Engineer: The target is an excisionase-family DNA binding domain-containing protein from Hyphomicrobiales: MDSAVRDALIKDLTVSVETAGKAFGIGRNAAYAACANLQIPSVRIGGRIVVPTAPLRKMLGIDVGAQ
The starting nanobody, with both chains numbered sequentially, is: QVQLVESGGGLVQAGGSLRLSCAASGSISSIDAMGWYRQAPGKQRDFLAVIWIDGRTNYADSVKGRFTISRDNAKNTAYLQMNSLKVEDTAVYYCASRLSVFDVDVYWGQGTQVTVSS

The two are predicted to dock like this:
């Protein structure tokens, strides 16, 4: 995973569908298909579709509250 | 703790129509997304249609113009109106839902058989 993508998943509360796709190693069209298949959660805010990072961190095993 | 139950499947002649229902039950405050999918024997599960709580929809190209997804949020139910059915629409049809955009969990129904005869 690109370090900029990993940083976005940790630091930001939402990311674009394309950025979520990069986190899974898939392209933009595949990421939108994953949203339709309910594999990636998405929400429309105004004219944009974004992905909350909390469920993405769970799916990817990224632990921001490690002990 | 959420169960999805599909109904409305069956045998229909080509050119006919069916309306599938997917009722969600259990501890539910809201449902973010509900979708319809199908799987023919020996094939992967195919996306058909999805509807989000904000009314956004998406359809597979293969069913656009023939299938319509809708939802009744008060009943926690999604519907798939299938018109102009073809033999290649024969499959087991599954409903799926995600309750919250913040959850990873997706619930699936057990499926309902649709058989289109020529």
């Amino acid at each position: 995973m690109d370090s900029a993508v990993r940083d976005a998943l940790i630091k930001d509360l939402t990311v674009s569908v394309e950025t979520a796709g990069k986190a899974f190693g898939i392209g933009r069209n595949a990421a939108y298909a994953a949203c339709a298949n309910l594999q990636i959660p998405s929400v429309r805010i105004g004219g944009r579709i974004v992905v909350p990072t909390a469920p993405l961190r769970k799916m990817l095993g990224i632990d921001v509250g490690a002990q | 703790q959420v169960q999805l139950v599909e109904s409305g499947g069956g045998l229909v002649q080509a050119g006919g129509s069916l309306r599938l229902s997917c009722a969600a039950s259990g501890s539910i405050s809201s449902i973010d997304a509900m979708g319809w999918y199908r799987q023919a024997p020996g094939k992967q599960r195919d996306f058909l249609a999805v509807i989000w709580i904000d009314g956004r929809t998406n359809y597979a190209d293969s069913v656009k113009g023939r299938f319509t997804i809708s939802r009744d949020n008060a009943k926690n139910t999604a519907y798939l109106q299938m018109n102009s059915l073809k033999v290649e629409d024969t499959a087991v049809y599954y409903c799926a839902s995600r309750l919250s955009v913040f959850d990873v969990d997706v619930y699936w129904g057990q499926g309902t058989q649709v058989t289109v005869s020529s």
Where do they meet?

Analyst: The nanobody's framework and CDR2 cover a target helix around Ala36, and CDR2 reaches the strand residues Arg44 and Ile49. CDR3 lies along the target's Leu38 to Ser42 loop and extends to Pro52, Pro55, Lys58 and Met59. All structures and binding effects here are computed predictions, not experimental findings.

Engineer: Does changing the binder's Val106 to Tyr compromise recognition of the target?

Analyst: Yes, predicted recognition is badly compromised. Val106, in CDR3, rests against the target's Leu38, and the mutant has no reliable docking position. A phenol ring may be too bulky there. The starting design remains the parent sequence, the best so far.

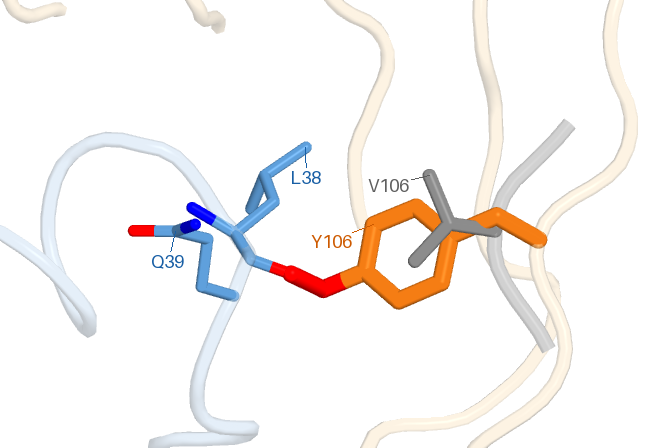
Val106 to Tyr near Leu38 and Gln39, with the old side chain gray, the new one orange and target residues blue. Throughout, dashed lines are the polar contacts of just the one model drawn; only those that persist from model to model count as bonds in the text.

Engineer: Would a mutant with Ala33 to Tyr and Phe102 to Ser beat the parent sequence?

Analyst: Probably not; it is predicted to fall far short. Ala33 in CDR1 grazes the target's Leu38, while Phe102 in CDR3 covers its Pro52. No convincing complex forms. Added bulk or the lost ring could be responsible.

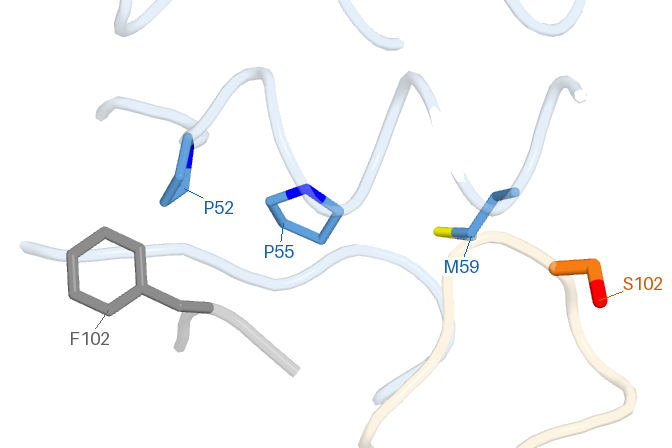
Phe102 to Ser, overlaid on the parent's pose, near the target's Pro52, Pro55 and Met59.

Engineer: Up, down or flat: binding after Arg56 to Gln?

Analyst: Sharply down, in the prediction. This CDR2 arginine hydrogen-bonds to the target's Ser42 and lies against its Arg44 and Ile49. Glutamine is shorter and uncharged, perhaps unable to do both jobs, and the mutant's placement becomes uncertain.

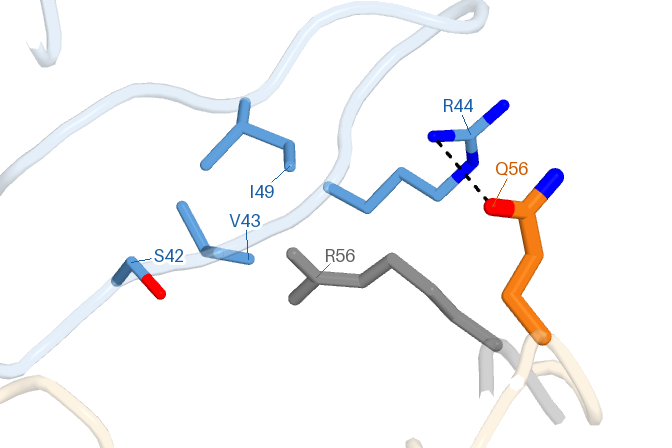
Arg56 to Gln beside the target's Ser42, Val43, Arg44 and Ile49.

Engineer: Is the binder improved by Asp54 to Tyr?

Analyst: It appears not; predicted binding is much worse. Asp54, also in CDR2, sits against the target's Arg44. Tyrosine removes a negative charge beside that positive side chain, which may explain why no dependable pose emerges.

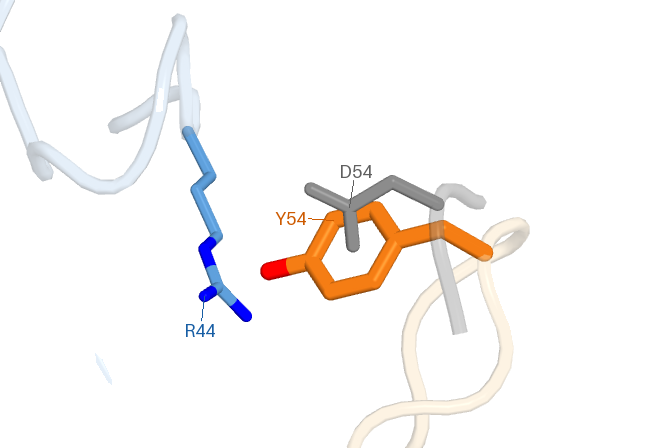
Asp54 to Tyr next to the target's Arg44.

Engineer: Should I prioritize Asp32 to Asn?

Analyst: No, expected binding falls steeply. Asp32 in CDR1 only brushes the target's Ser42, yet this similarly sized, neutral replacement leaves the docking unresolved. The contacts don't explain so large a loss.

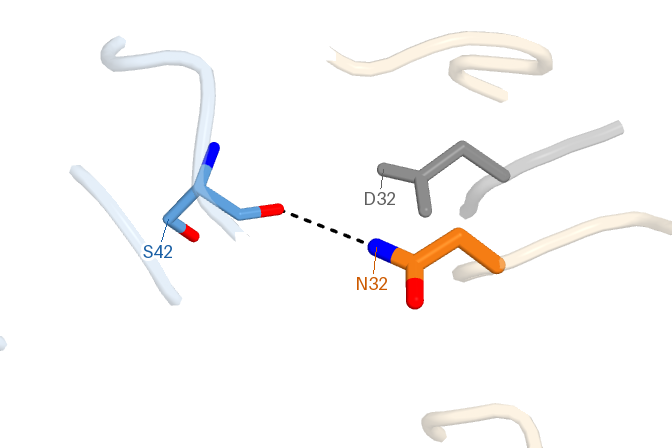
Asp32 to Asn near the target's Ser42.

Engineer: Do Ser97 to Ala and Arg98 to His together compromise recognition?

Analyst: Yes, severely, as modelled. In CDR3, Ser97 hardly meets the target's Leu38, but Arg98 hydrogen-bonds to that residue's backbone and leans on Pro41. The mutant finds no settled position. Histidine may lack the reach, though the serine replacement could also matter.

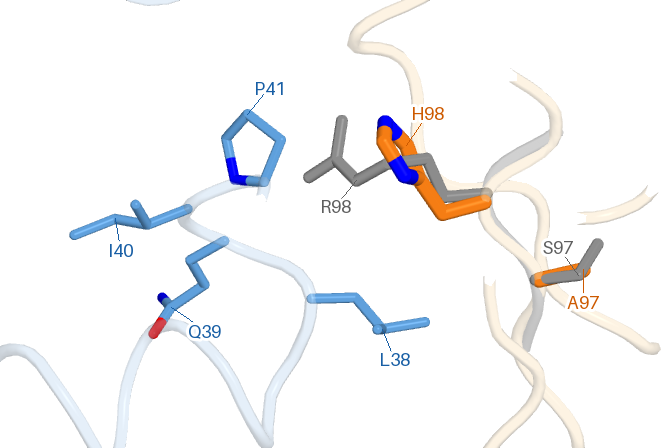
Arg98 to His and Ser97 to Ala, overlaid on the parent's pose, along the target's Leu38 to Pro41.

Engineer: If Arg56 to Ala were built, would it outdo the parent sequence?

Analyst: Probably not; it is expected to trail by a wide margin. A methyl group can neither hydrogen-bond to the target's Ser42 nor plausibly span Arg44 and Ile49. As with glutamine, no trustworthy complex appears, suggesting that arginine's length and polar tip are useful.

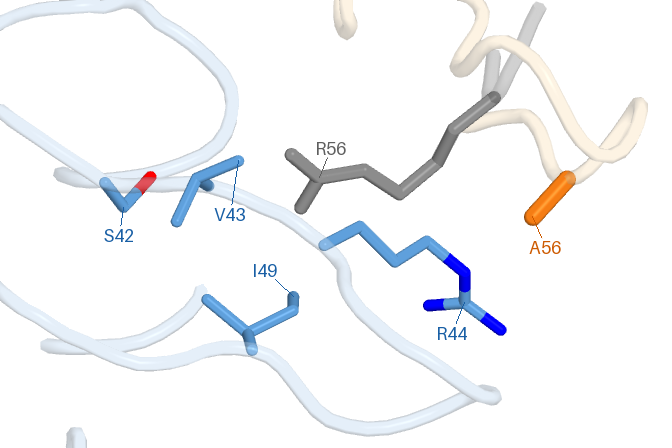
Arg56 to Ala facing the target's Ser42, Arg44 and Ile49.

Engineer: Which way does binding go after Val104 to Tyr with Val106 to Ile?

Analyst: Far down, by prediction. Val104 in CDR3 nestles against the target's Pro55, Lys58 and Met59, and Val106 against Leu38. Both replacements add volume, and the binding arrangement becomes unclear. Crowding is plausible, but I can't assign it to either one.

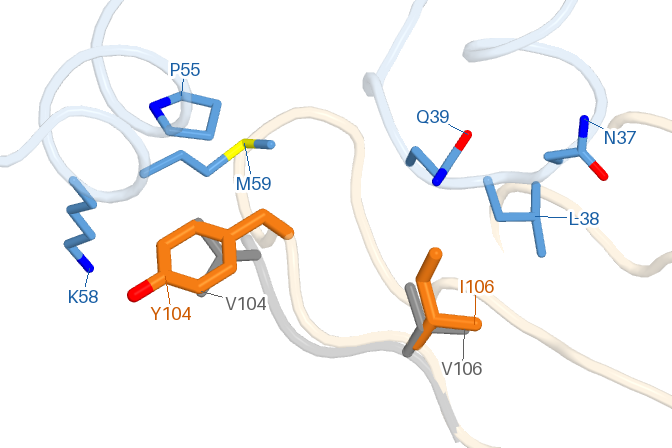
Val104 to Tyr and Val106 to Ile, overlaid on the parent's pose, near the target's Leu38, Pro55, Lys58 and Met59.

Engineer: Is the binder improved by changing its Asn58 to Lys?

Analyst: It appears so; predicted binding rises. This CDR2 asparagine only skims the target's Ala36, whereas lysine packs against it. Its longer hydrocarbon stem may suit alanine's exposed methyl group. This mutant becomes the parent sequence.

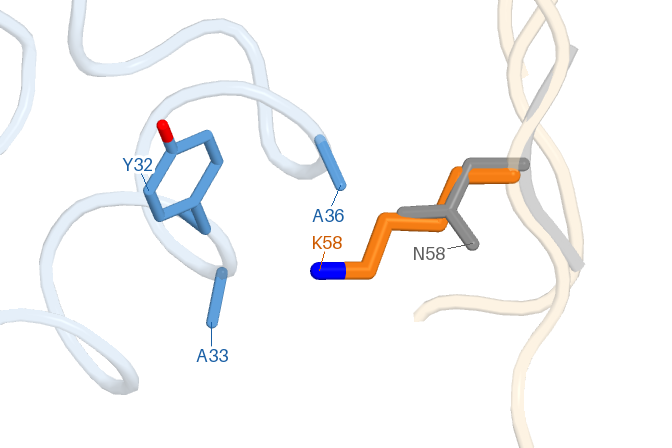
Asn58 to Lys beside the target's Tyr32, Ala33 and Ala36.

Engineer: Should I prioritize Arg56 to Ser with Val104 to Thr?

Analyst: No, computed binding falls. Ser56 touches the target's Arg44 but gives up arginine's hydrogen bond to Ser42 and its contact with Ile49. Thr104 keeps valine's neighbors on the target, Pro55, Lys58 and Met59, and the binder's Val101 picks up Val43. The losses at position 56 seem the likelier cause, although threonine also puts a hydroxyl on a largely nonpolar patch.

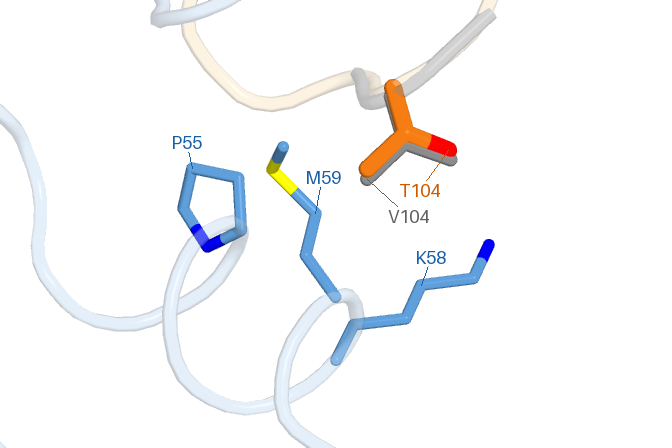
Val104 to Thr against the target's Pro55, Lys58 and Met59.

Engineer: Do Arg56 to Tyr and Arg98 to Thr compromise recognition?

Analyst: Yes, the predicted damage is large. The pair removes the arginines that hydrogen-bond to the target's Ser42 and Leu38 backbone, and no credible pose remains. Neither a rigid ring nor a short hydroxyl closely mimics arginine, but their effects can't be separated.

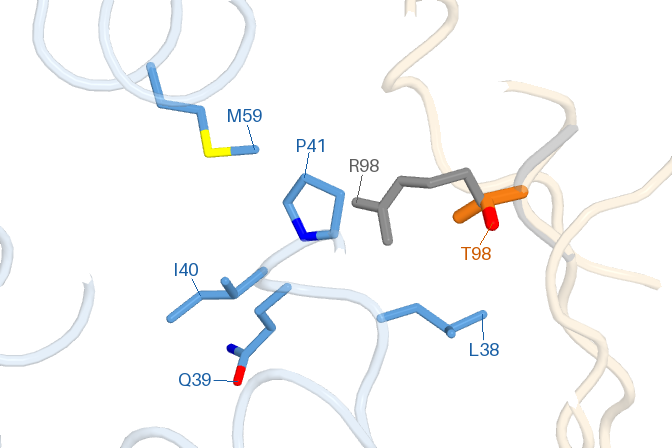
Arg98 to Thr, overlaid on the parent's pose, near the target's Leu38, Pro41 and Met59.

Engineer: Would Trp52 to Tyr plus Phe102 to Tyr beat the parent sequence?

Analyst: Probably not; modelled binding is far weaker. Trp52 in CDR2 covers the target's Cys35 and Ala36, and tyrosine trades that packing for a hydrogen bond to the Cys35 backbone. Tyr102 still meets Pro52. Elsewhere, the salt bridge that the current parent's Asp54 makes with the target's Arg44 disappears. The new hydrogen bond apparently cannot offset the losses.

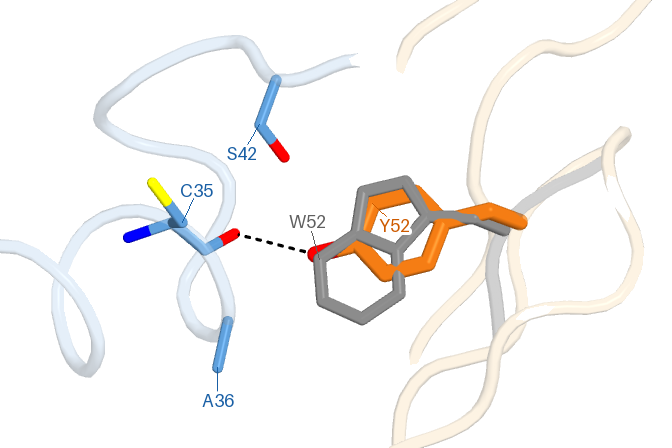
Trp52 to Tyr beside the target's Cys35, Ala36 and Ser42.

Engineer: Up, down or flat after Asp32 to Gly and Arg98 to Ala?

Analyst: Down heavily, as computed. The binder loses side chains that skirt the target's Ser42 and hold Leu38 and Pro41, and it cannot be placed with confidence. Losing arginine's hydrogen bond is a tempting explanation, but replacing Asp32 alone is already costly in the predictions.

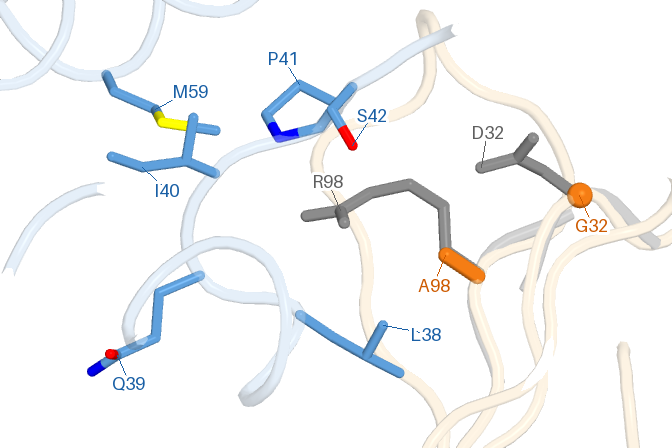
Arg98 to Ala and Asp32 to Gly, overlaid on the parent's pose, along the target's Leu38 to Ser42.

Engineer: Does Asp54 to Asn improve the binder?

Analyst: It appears not; predicted binding worsens greatly. The salt bridge to the target's Arg44 goes, and asparagine makes no lasting contact. The binder's Arg56 leaves Ile49 and presses against Arg44, putting positive charges together, while Val101 gains Val43. Since asparagine nearly matches aspartate in shape, I infer that the acid both attracts Arg44 and eases that repulsion.

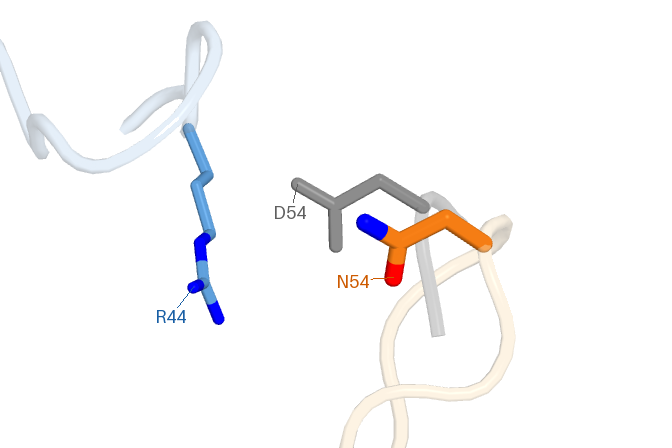
Asp54 to Asn near the target's Arg44.

Engineer: Should Val101 to Gly be a priority?

Analyst: No, expected binding drops a long way. Val101 in CDR3 fits against the target's Pro41, Ser42 and Pro52. Glycine removes that nonpolar surface and may loosen the loop, and the mutant has no well-defined docking position.

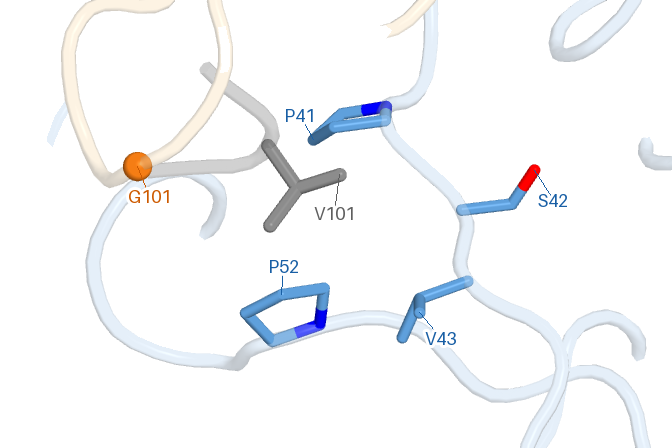
Val101 to Gly, overlaid on the parent's pose, among the target's Pro41, Ser42, Val43 and Pro52.

Engineer: Do Asp54 to Glu and Val101 to Leu compromise recognition?

Analyst: No, predicted recognition improves. In place of aspartate's salt bridge, Glu54 lies against the target's Val43 and Arg44 and hydrogen-bonds to the Arg44 backbone. Leu101 keeps valine's contacts and adds Val43. The binder's Arg56 also gains a hydrogen bond to the Ser42 backbone and packing against Arg44. Longer side chains of the same character seem to fit this strand better, though neither earns the credit alone. Both join the binder's Lys58 in the new parent sequence.

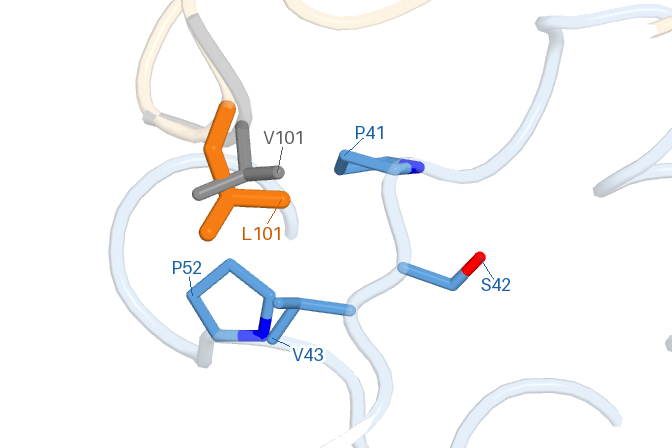
Val101 to Leu among the target's Pro41, Ser42, Val43 and Pro52.

Engineer: Would changing the binder's Lys58 to Val and Val106 to Phe beat that parent?

Analyst: Probably not; it is predicted to lag far behind. Here the lysine only grazes the target's Tyr32, Ala33 and Ala36, while Val106 still rests on Leu38. The mutant yields no believable complex. Phenylalanine may crowd position 106, as I suspect tyrosine does, but losing lysine could contribute.

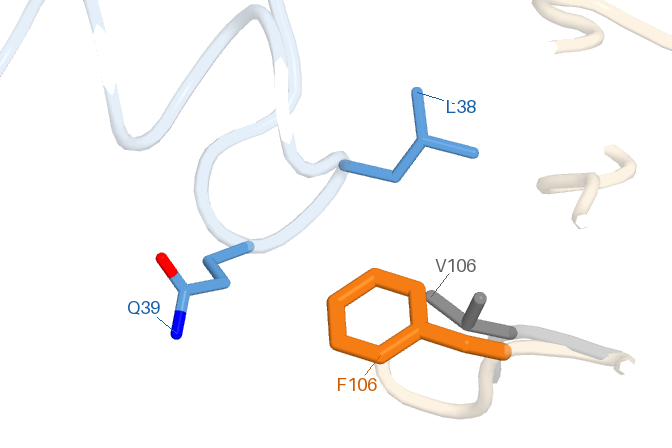
Val106 to Phe, overlaid on the parent's pose, near the target's Leu38 and Gln39.

Engineer: Up, down or flat after changing the binder's Lys58 to Tyr?

Analyst: Well down, in the prediction, with the docking left in doubt. Lysine's light touch on the target's Tyr32, Ala33 and Ala36 doesn't account for that. A rigid ring may fit poorly where a slender, flexible chain is tolerated.

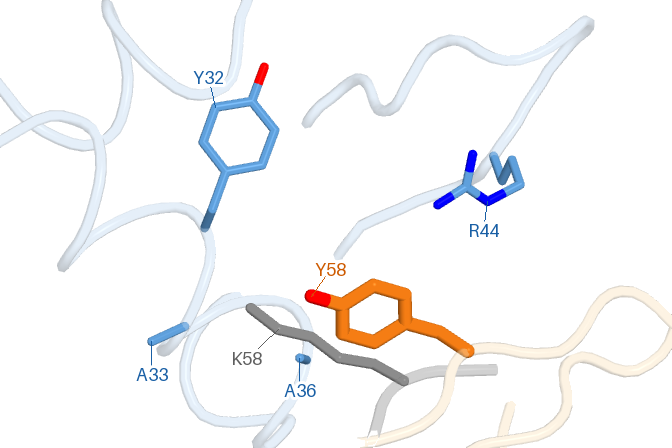
Lys58 to Tyr near the target's Tyr32, Ala33, Ala36 and Arg44.

Engineer: Which design comes out best?

Analyst: The one carrying Asp54 to Glu, Asn58 to Lys and Val101 to Leu. It is predicted to bind far better than the start, with moderate confidence in its interface. Its sequence is: QVQLVESGGGLVQAGGSLRLSCAASGSISSIDAMGWYRQAPGKQRDFLAVIWIEGRTKYADSVKGRFTISRDNAKNTAYLQMNSLKVEDTAVYYCASRLSLFDVDVYWGQGTQVTVSS

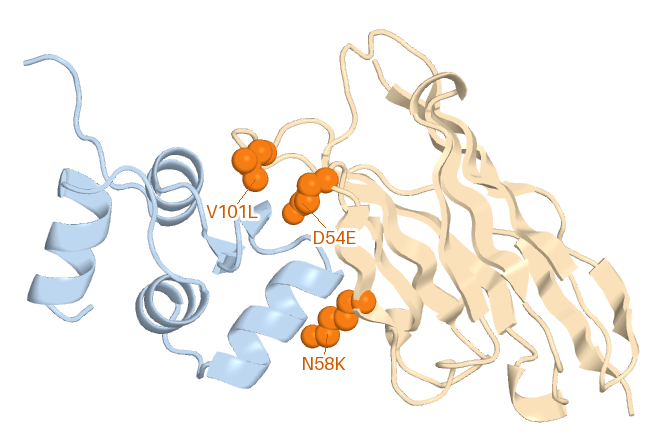
The final complex, with the target pale blue, the binder pale orange and side chains that differ from the start as orange spheres.

Engineer: What does this target want from a binder?

Analyst: Along the target's Ser42 to Arg44, the predictions favor an acid at binder position 54 and arginine at 56. Glu54 does best in combination with Leu101, whose nonpolar side chain spans the target's Pro41 to Val43 and Pro52. Around the target's Ala36, they favor Trp52 and a flexible lysine at binder position 58, alongside the unvaried Tyr37, Phe47 and Val50.

In CDR3, the best design keeps Arg98 bonded to the target's Leu38 backbone, Phe102 on Pro52, Val104 on the patch around Met59 and Val106 on Leu38. Support for Trp52, Arg98, Phe102 and Val104 comes only from paired replacements, so it is less certain. The predictions argue against neutralizing binder positions 32 or 54, shortening Arg56, stripping the side chain from 101, or placing aromatic rings at 58 or 106.